# A minibinder for the C-terminal domain of a Spo0A-like protein

Our target comes from Bacillota and is annotated as a protein containing a sporulation initiation factor Spo0A C-terminal domain. The site is mostly helical, with hydrophobic side chains flanked by polar and charged ones.

Here is the target: MIGFKKRDTKDLLKTIARQHGISVKEVRAQMQKTIDEARSNPDPEKQAEFSRYFGDRTPTPEEFIYVVTKKLKSKV

And here is our starting minibinder, 91 residues long: MSEDMRELWRISRKILEIVERMRRERFSPEEMRRAREEISRLLEEMEEHLEDPDEPAFQEAKRAAKEGSKNDLINALLKLLFKVGLLKFAQ

Folding the sequences together gives this model.
């Protein structure tokens, strides 16, 4: 089965950076901030859901996209 | 998971399937036209379940489905899927 890979997320980040006139580093930092905020959600159900996807780790933007697309394909 | 989130997830899976086909295959102009029509229909369905349909990623995806290169469309949809993934964990 063909899946979305880390290389594909790098291309996405480059495109977003170009569109907004900022560096890839800044795009990654902005995406990481939103992921960190989701990890820090005080709602226990949201924390449990996050842990079900990512365990005890806080993913990079690339890992987040990969895992989400993988879960979408598994029909969960 | 809420009913809206269930529907967003279902719609997102269908969008991802089209994105993967567009990345894997060359589409004829007719195949691209049909893909854009299906994506537009899926985005209309998604709009019914979004709390904030004015979200830039969603509006950019709607525009890219009507105009823009194939790569512009693929990237807009992947950006949208990132945002929908965040909704699963957001307040």
């Amino acid at each position: 089965m063909i899946g979305f890979k880390k290389r594909d997320t790098k291309d996405l980040l480059k495109t977003i950076a170009r569109q907004h006139g900022i560096s890839v580093k800044e795009v990654r930092a902005q995406m990481q901030k939103t992921i960190d905020e989701a990890r820090s959600n005080p709602d226990p159900e949201k924390q449990a859901e996050f842990s079900r996807y990512f365990g005890d780790r806080t993913p990079t933007p690339e890992e987040f996209i990969y895992v989400v697309t993988k879960k979408l394909k598994s029909k969960v | 998971m809420s009913e809206d989130m269930r529907e967003l997830w279902r719609i997102s899976r269908k969008i991802l399937e089209i994105v993967e086909r567009m990345r894997r295959e060359r589409f004829s102009p007719e195949e691209m036209r049909r893909a854009r029509e299906e994506i537009s229909r899926l985005l209309e369905e998604m709009e019914e379940h979004l709390e904030d349909p004015d979200e830039p990623a969603f509006q950019e995806a709607k525009r890219a489905a009507k105009e823009g290169s194939k790569n512009d469309l693929i990237n807009a949809l992947l950006k949208l899927l990132f945002k929908v993934g965040l909704l699963k964990f957001a307040q």

Every structure and outcome here is a computed prediction, untested by experiment. Each trial makes one mutation in the best design so far, which we call the working design.

## Helices 4 and 1 of the binder

We begin with N71R, in helix 4, and its predicted effect is stronger binding. The binder's Asn71 has no settled partner, whereas arginine reaches the target's Asp11 and forms a salt bridge. Nearby, binder Asn75 gains a hydrogen bond to the same aspartate. These gains seem to outweigh placing a positive charge near target Arg18, and we carry Arg71 forward.

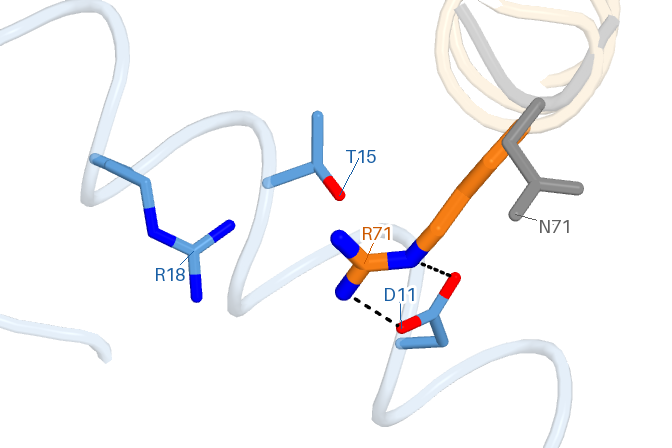
N71R beside target Asp11, Thr15 and Arg18, with the old side chain gray, the new one orange and target residues blue. Throughout, dashed lines are the polar contacts of just the one model drawn; the text counts only contacts that most of the models share.

F89Y, near the end of helix 4, is expected to impair binding. Either ring lies against the target's Glu49, Phe50, Tyr53, Phe54 and Phe64, but the backbone hydrogen bond to target Asn41 passes to binder Ala90, which lets go of target Lys46. Perhaps this aromatic pocket cannot take a hydroxyl without shifting the helix end. We keep Phe89.

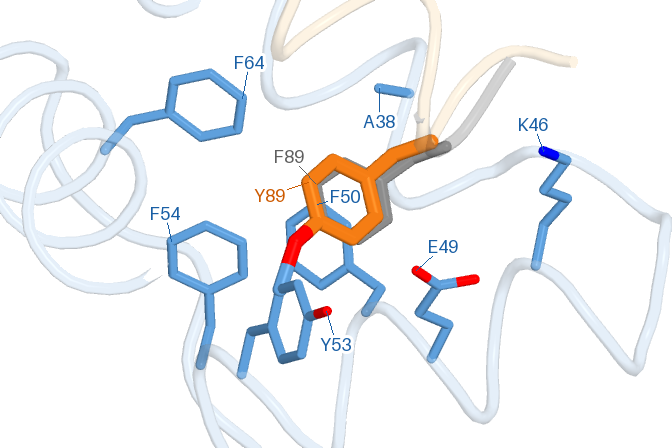
F89Y among target Phe50, Tyr53, Phe54 and Phe64.

Under W9I, in helix 1, predicted binding is far worse. The binder's Trp9 rests on target Leu72; with isoleucine, the binder cannot be placed reliably at all. We have no new contacts to read, but a short, branched side chain may be a poor substitute for a broad ring.

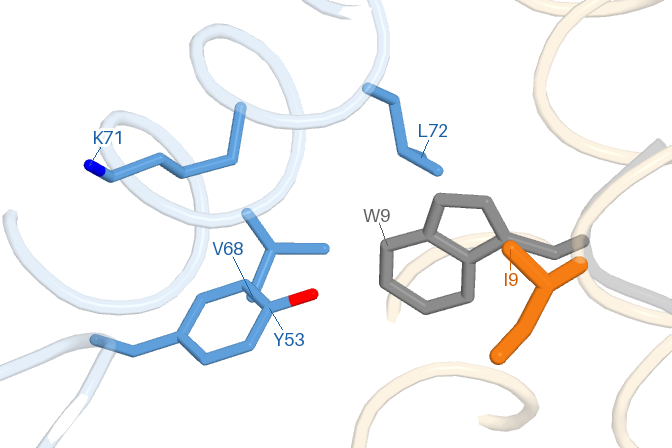
W9I with target Val68, Lys71 and Leu72.

With the working design as the baseline, R23I lowers the predicted affinity. Further along helix 1, Arg23 touches the target's Phe4 and forms a salt bridge with its Asp8. Isoleucine only leans on the aspartate, so the lost charge pairing is a plausible cause.

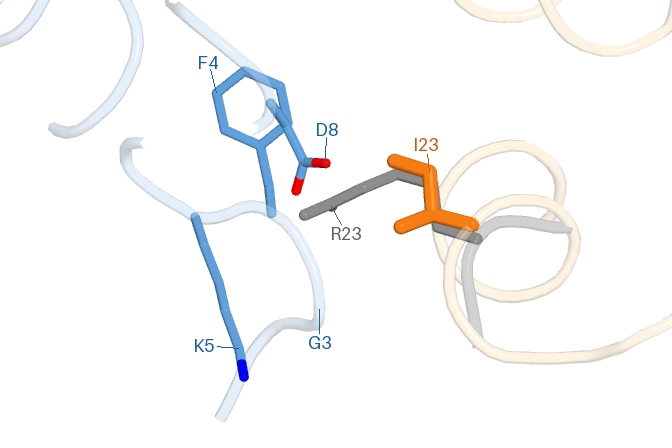
R23I with target Phe4 and Asp8.

Back in helix 4, the computed effect of F89K is that binding gets much weaker. Phenylalanine sits among the target's aromatic rings, while the lysine variant yields no trustworthy arrangement of the complex. Presumably, burying a charge in that pocket costs too much.

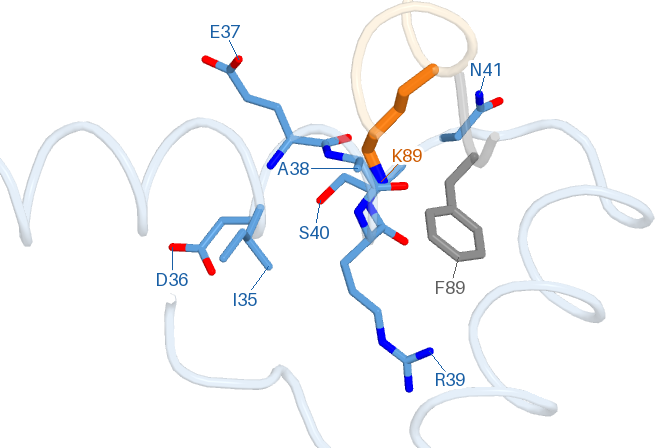
F89K laid onto the earlier design's pose, with target Ile35, Ala38 and Asn41.

K79Y, midway along helix 4, is predicted to improve binding. Lysine touches the target's Ile16; tyrosine keeps that contact and extends to its Met31. An uncharged ring seems better suited to this hydrophobic stretch. Binder Glu60 also gains a hydrogen bond to target Gln19. Tyr79 joins the working design.

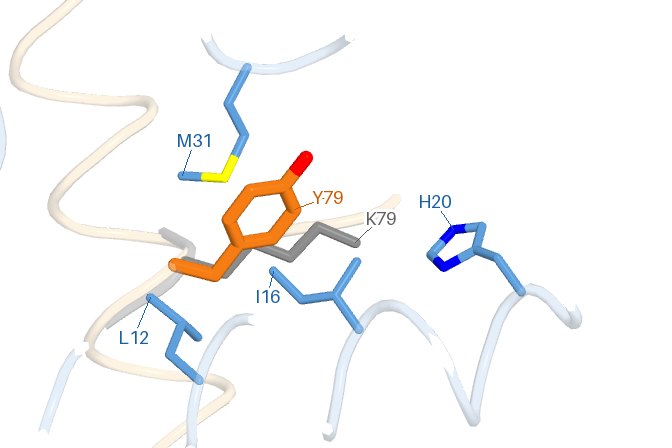
K79Y with target Leu12, Ile16, His20 and Met31.

## Hydrophobic patches and their polar edges

Under S12F, in helix 1, modelled binding is worse. The small serine fits against target Leu72, but phenylalanine finds no lasting contact, and binder Leu16 loses the target's Thr69 and Lys73. Despite new contacts elsewhere with target Val68, the extra bulk appears to unsettle the helix.

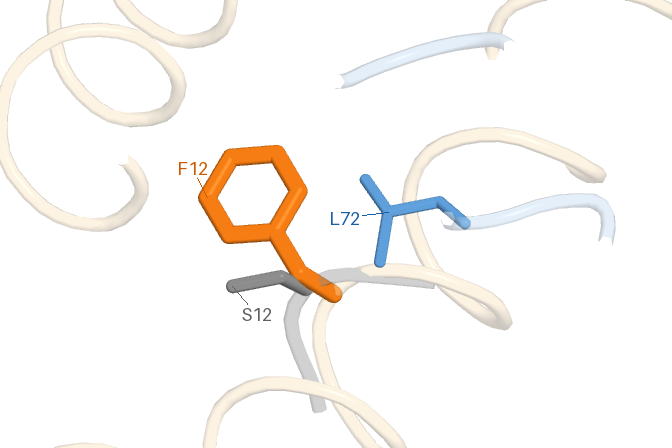
S12F beside target Leu72.

Compared with the working design, R71Y lowers the expected affinity. Tyrosine still touches target Asp11, but a hydrogen bond replaces the salt bridge, and binder Asn75 loses its own bond to that aspartate. This suggests that the charge at position 71 matters as well as the reach.

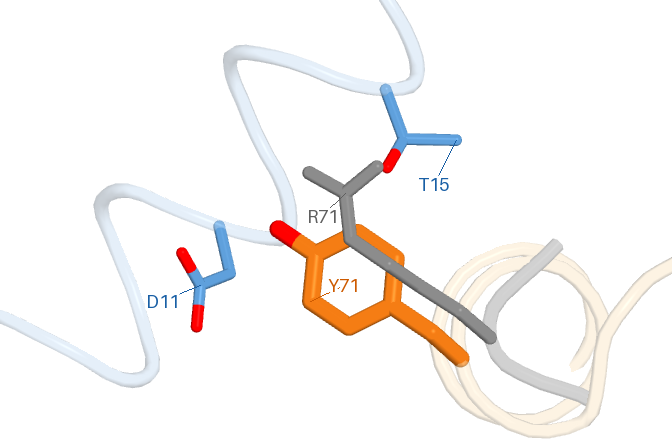
R71Y with target Asp11 and Thr15.

For L86F, also in helix 4, the predicted effect is weaker binding. Leucine meets the target's Thr34, Ile35 and Phe64. Phenylalanine keeps Thr34 but trades the others for target Ala38, as though the ring were too large to settle where leucine does.

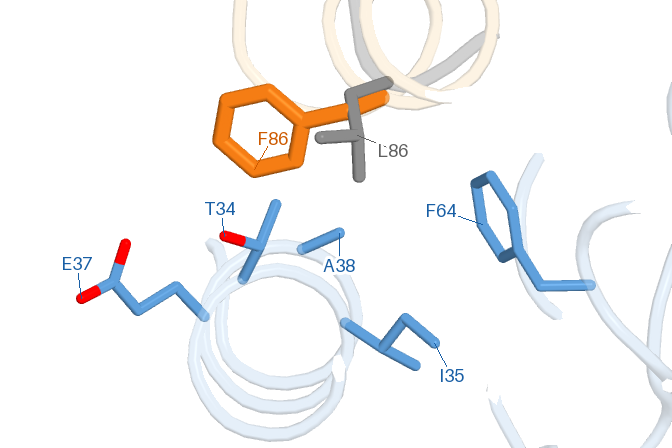
L86F with target Thr34, Ile35, Ala38 and Phe64.

N75Q, earlier in that helix, is expected to impair binding severely. The binder's Asn75 hydrogen bonds to the target's Asp11 and Thr15. Glutamine loses those bonds and touches only target Leu12, and the salt bridge from binder Arg71 disappears too. One extra methylene seems enough to put this polar network out of register.

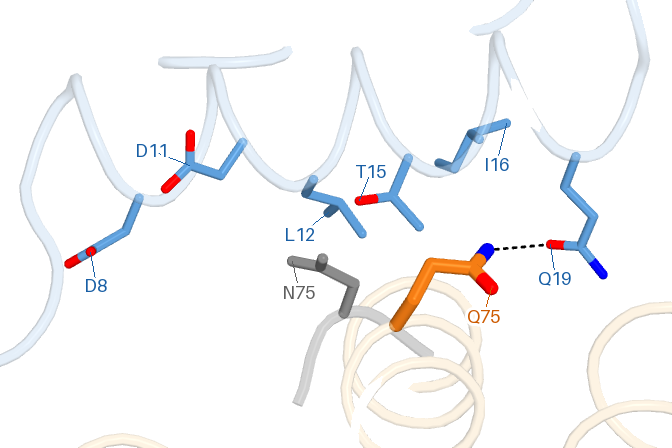
N75Q with target Asp11, Leu12 and Thr15.

Under E20I, in helix 1, binding is predicted to be worse. Glutamate forms a salt bridge with target Lys73. Isoleucine lies against that lysine but offers no opposite charge, and contact alone apparently cannot make up the difference.

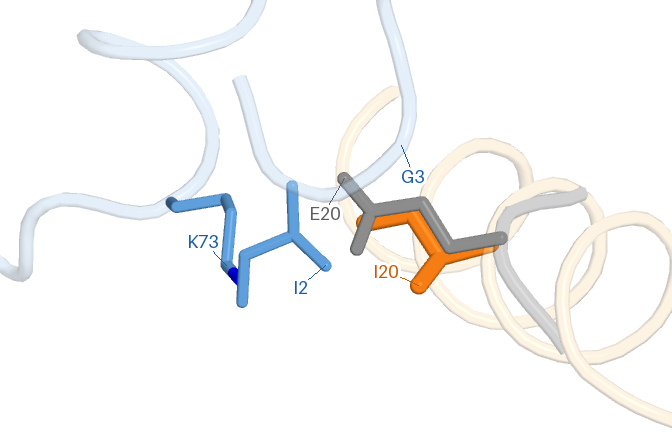
E20I with target Ile2, Gly3 and Lys73.

Taking the working design as our baseline, W9Y sharply lowers the computed affinity. Tryptophan here spans the target's Lys71 and Leu72, while tyrosine reaches only the leucine. Further away, binder Leu78 loses target Leu12. Together with the isoleucine result, this suggests that the larger ring helps seat the whole binder.

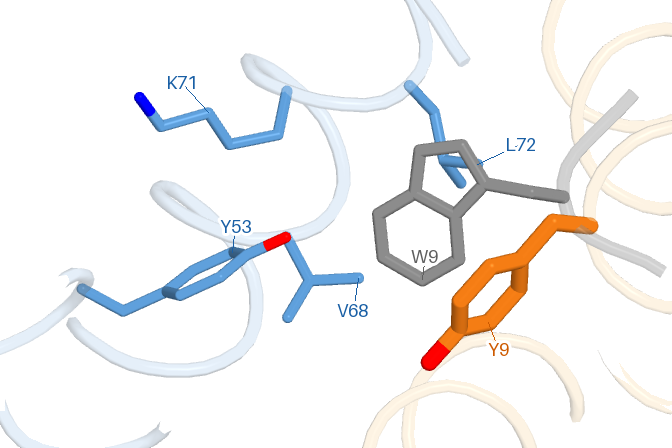
W9Y with target Tyr53, Val68, Lys71 and Leu72.

## Helix 4 and neighboring helix 3

The modelled effect of L86A is that binding gets stronger. Alanine gives up leucine's contacts with the target's Thr34 and Ile35, retaining only Phe64, so local contacts do not explain the gain. Elsewhere, the binder's Glu60 and Asp72 make new contacts with target Gln19, and binder Tyr79 reaches target His20. A small residue may let the helix settle better, which would also fit the phenylalanine result. We carry Ala86 forward.

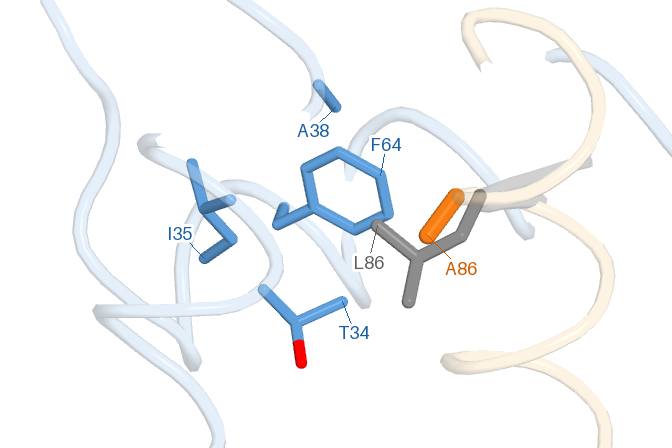
L86A with target Thr34, Ile35, Ala38 and Phe64.

N75L is expected to impair binding. Leucine touches the target's Leu12 and Thr15, as asparagine does, but its side chain cannot hydrogen bond to target Asp11 or Thr15. Recalling glutamine, we can infer that this position needs both polarity and a particular length.

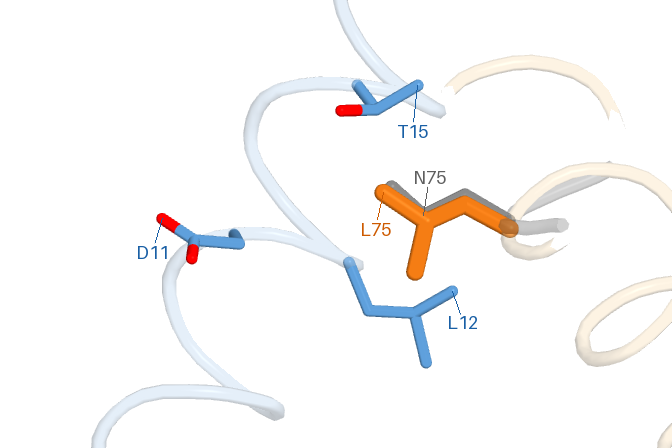
N75L with target Asp11, Leu12 and Thr15.

Under E60L, in helix 3, predicted binding is better. Leucine stays against target Gln19, although glutamate's hydrogen bond to it is gone. Meanwhile, binder Asp72 switches its hydrogen bonding from Gln19 to target Thr15, and binder Asn75 gains a bond to the backbone of target Asp11. The benefit may come from these neighboring adjustments. Leu60 enters the working design.

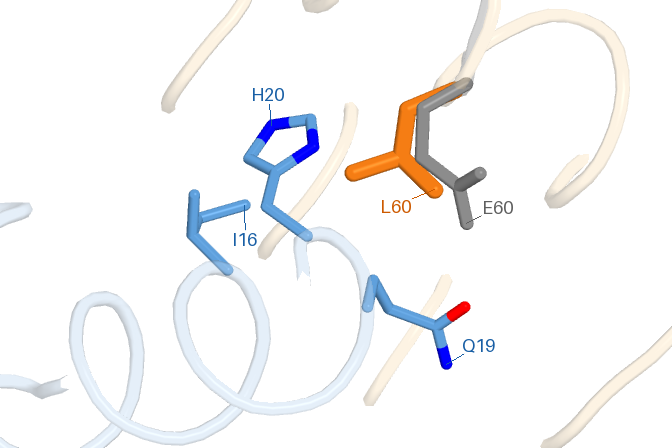
E60L with target Ile16, Gln19 and His20.

Relative to the working design, F89A lowers the predicted affinity. Alanine preserves the backbone hydrogen bond to target Asn41 but loses all the ring's contacts in the aromatic pocket. Binder Lys88 also stops resting on the target's Glu49 and Tyr53. The ring seems to support its neighbor as well as fill the pocket, and we retain it.

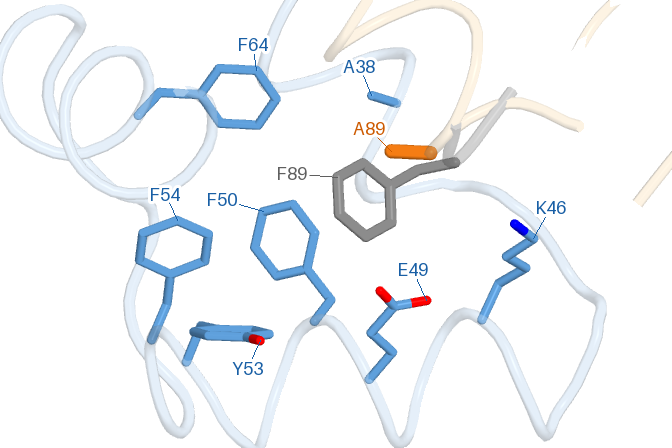
F89A with target Glu49, Phe50, Tyr53, Phe54 and Phe64.

## The interface as a whole

The best design in this series combines E60L, N71R, K79Y and L86A. It is predicted to bind far better than the start, with a confidently modelled interface.

Here is its sequence: MSEDMRELWRISRKILEIVERMRRERFSPEEMRRAREEISRLLEEMEEHLEDPDEPAFQLAKRAAKEGSKRDLINALLYLLFKVGALKFAQ

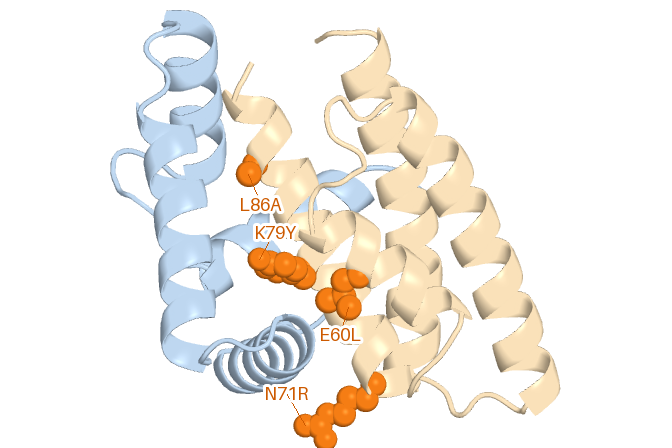
The final complex, with the target pale blue, the binder pale orange and side chains that differ from the start as orange spheres.

So what does this target want from a binder? The predictions favor aromatic anchors: tryptophan at binder position 9 against target Leu72, phenylalanine at 89 in the aromatic pocket, and tyrosine at 79 across the target's Ile16 and Met31. The binder's Leu16 and Phe82 also cover hydrophobic surface, though neither is varied here.

Around these, the predictions favor complementary charges, with the binder's Glu20, Arg23 and Arg71 facing the target's Lys73, Asp8 and Asp11, respectively. They also favor asparagine at binder position 75 for its hydrogen bonds, leucine over glutamate at 60, and small residues at 12 and 86.

What they disfavor in the binder is bulky rings at those small positions, a smaller side chain at 9, a hydroxyl, charge or cavity at 89, a longer or nonpolar residue at 75, and neutral replacements for those charged partners.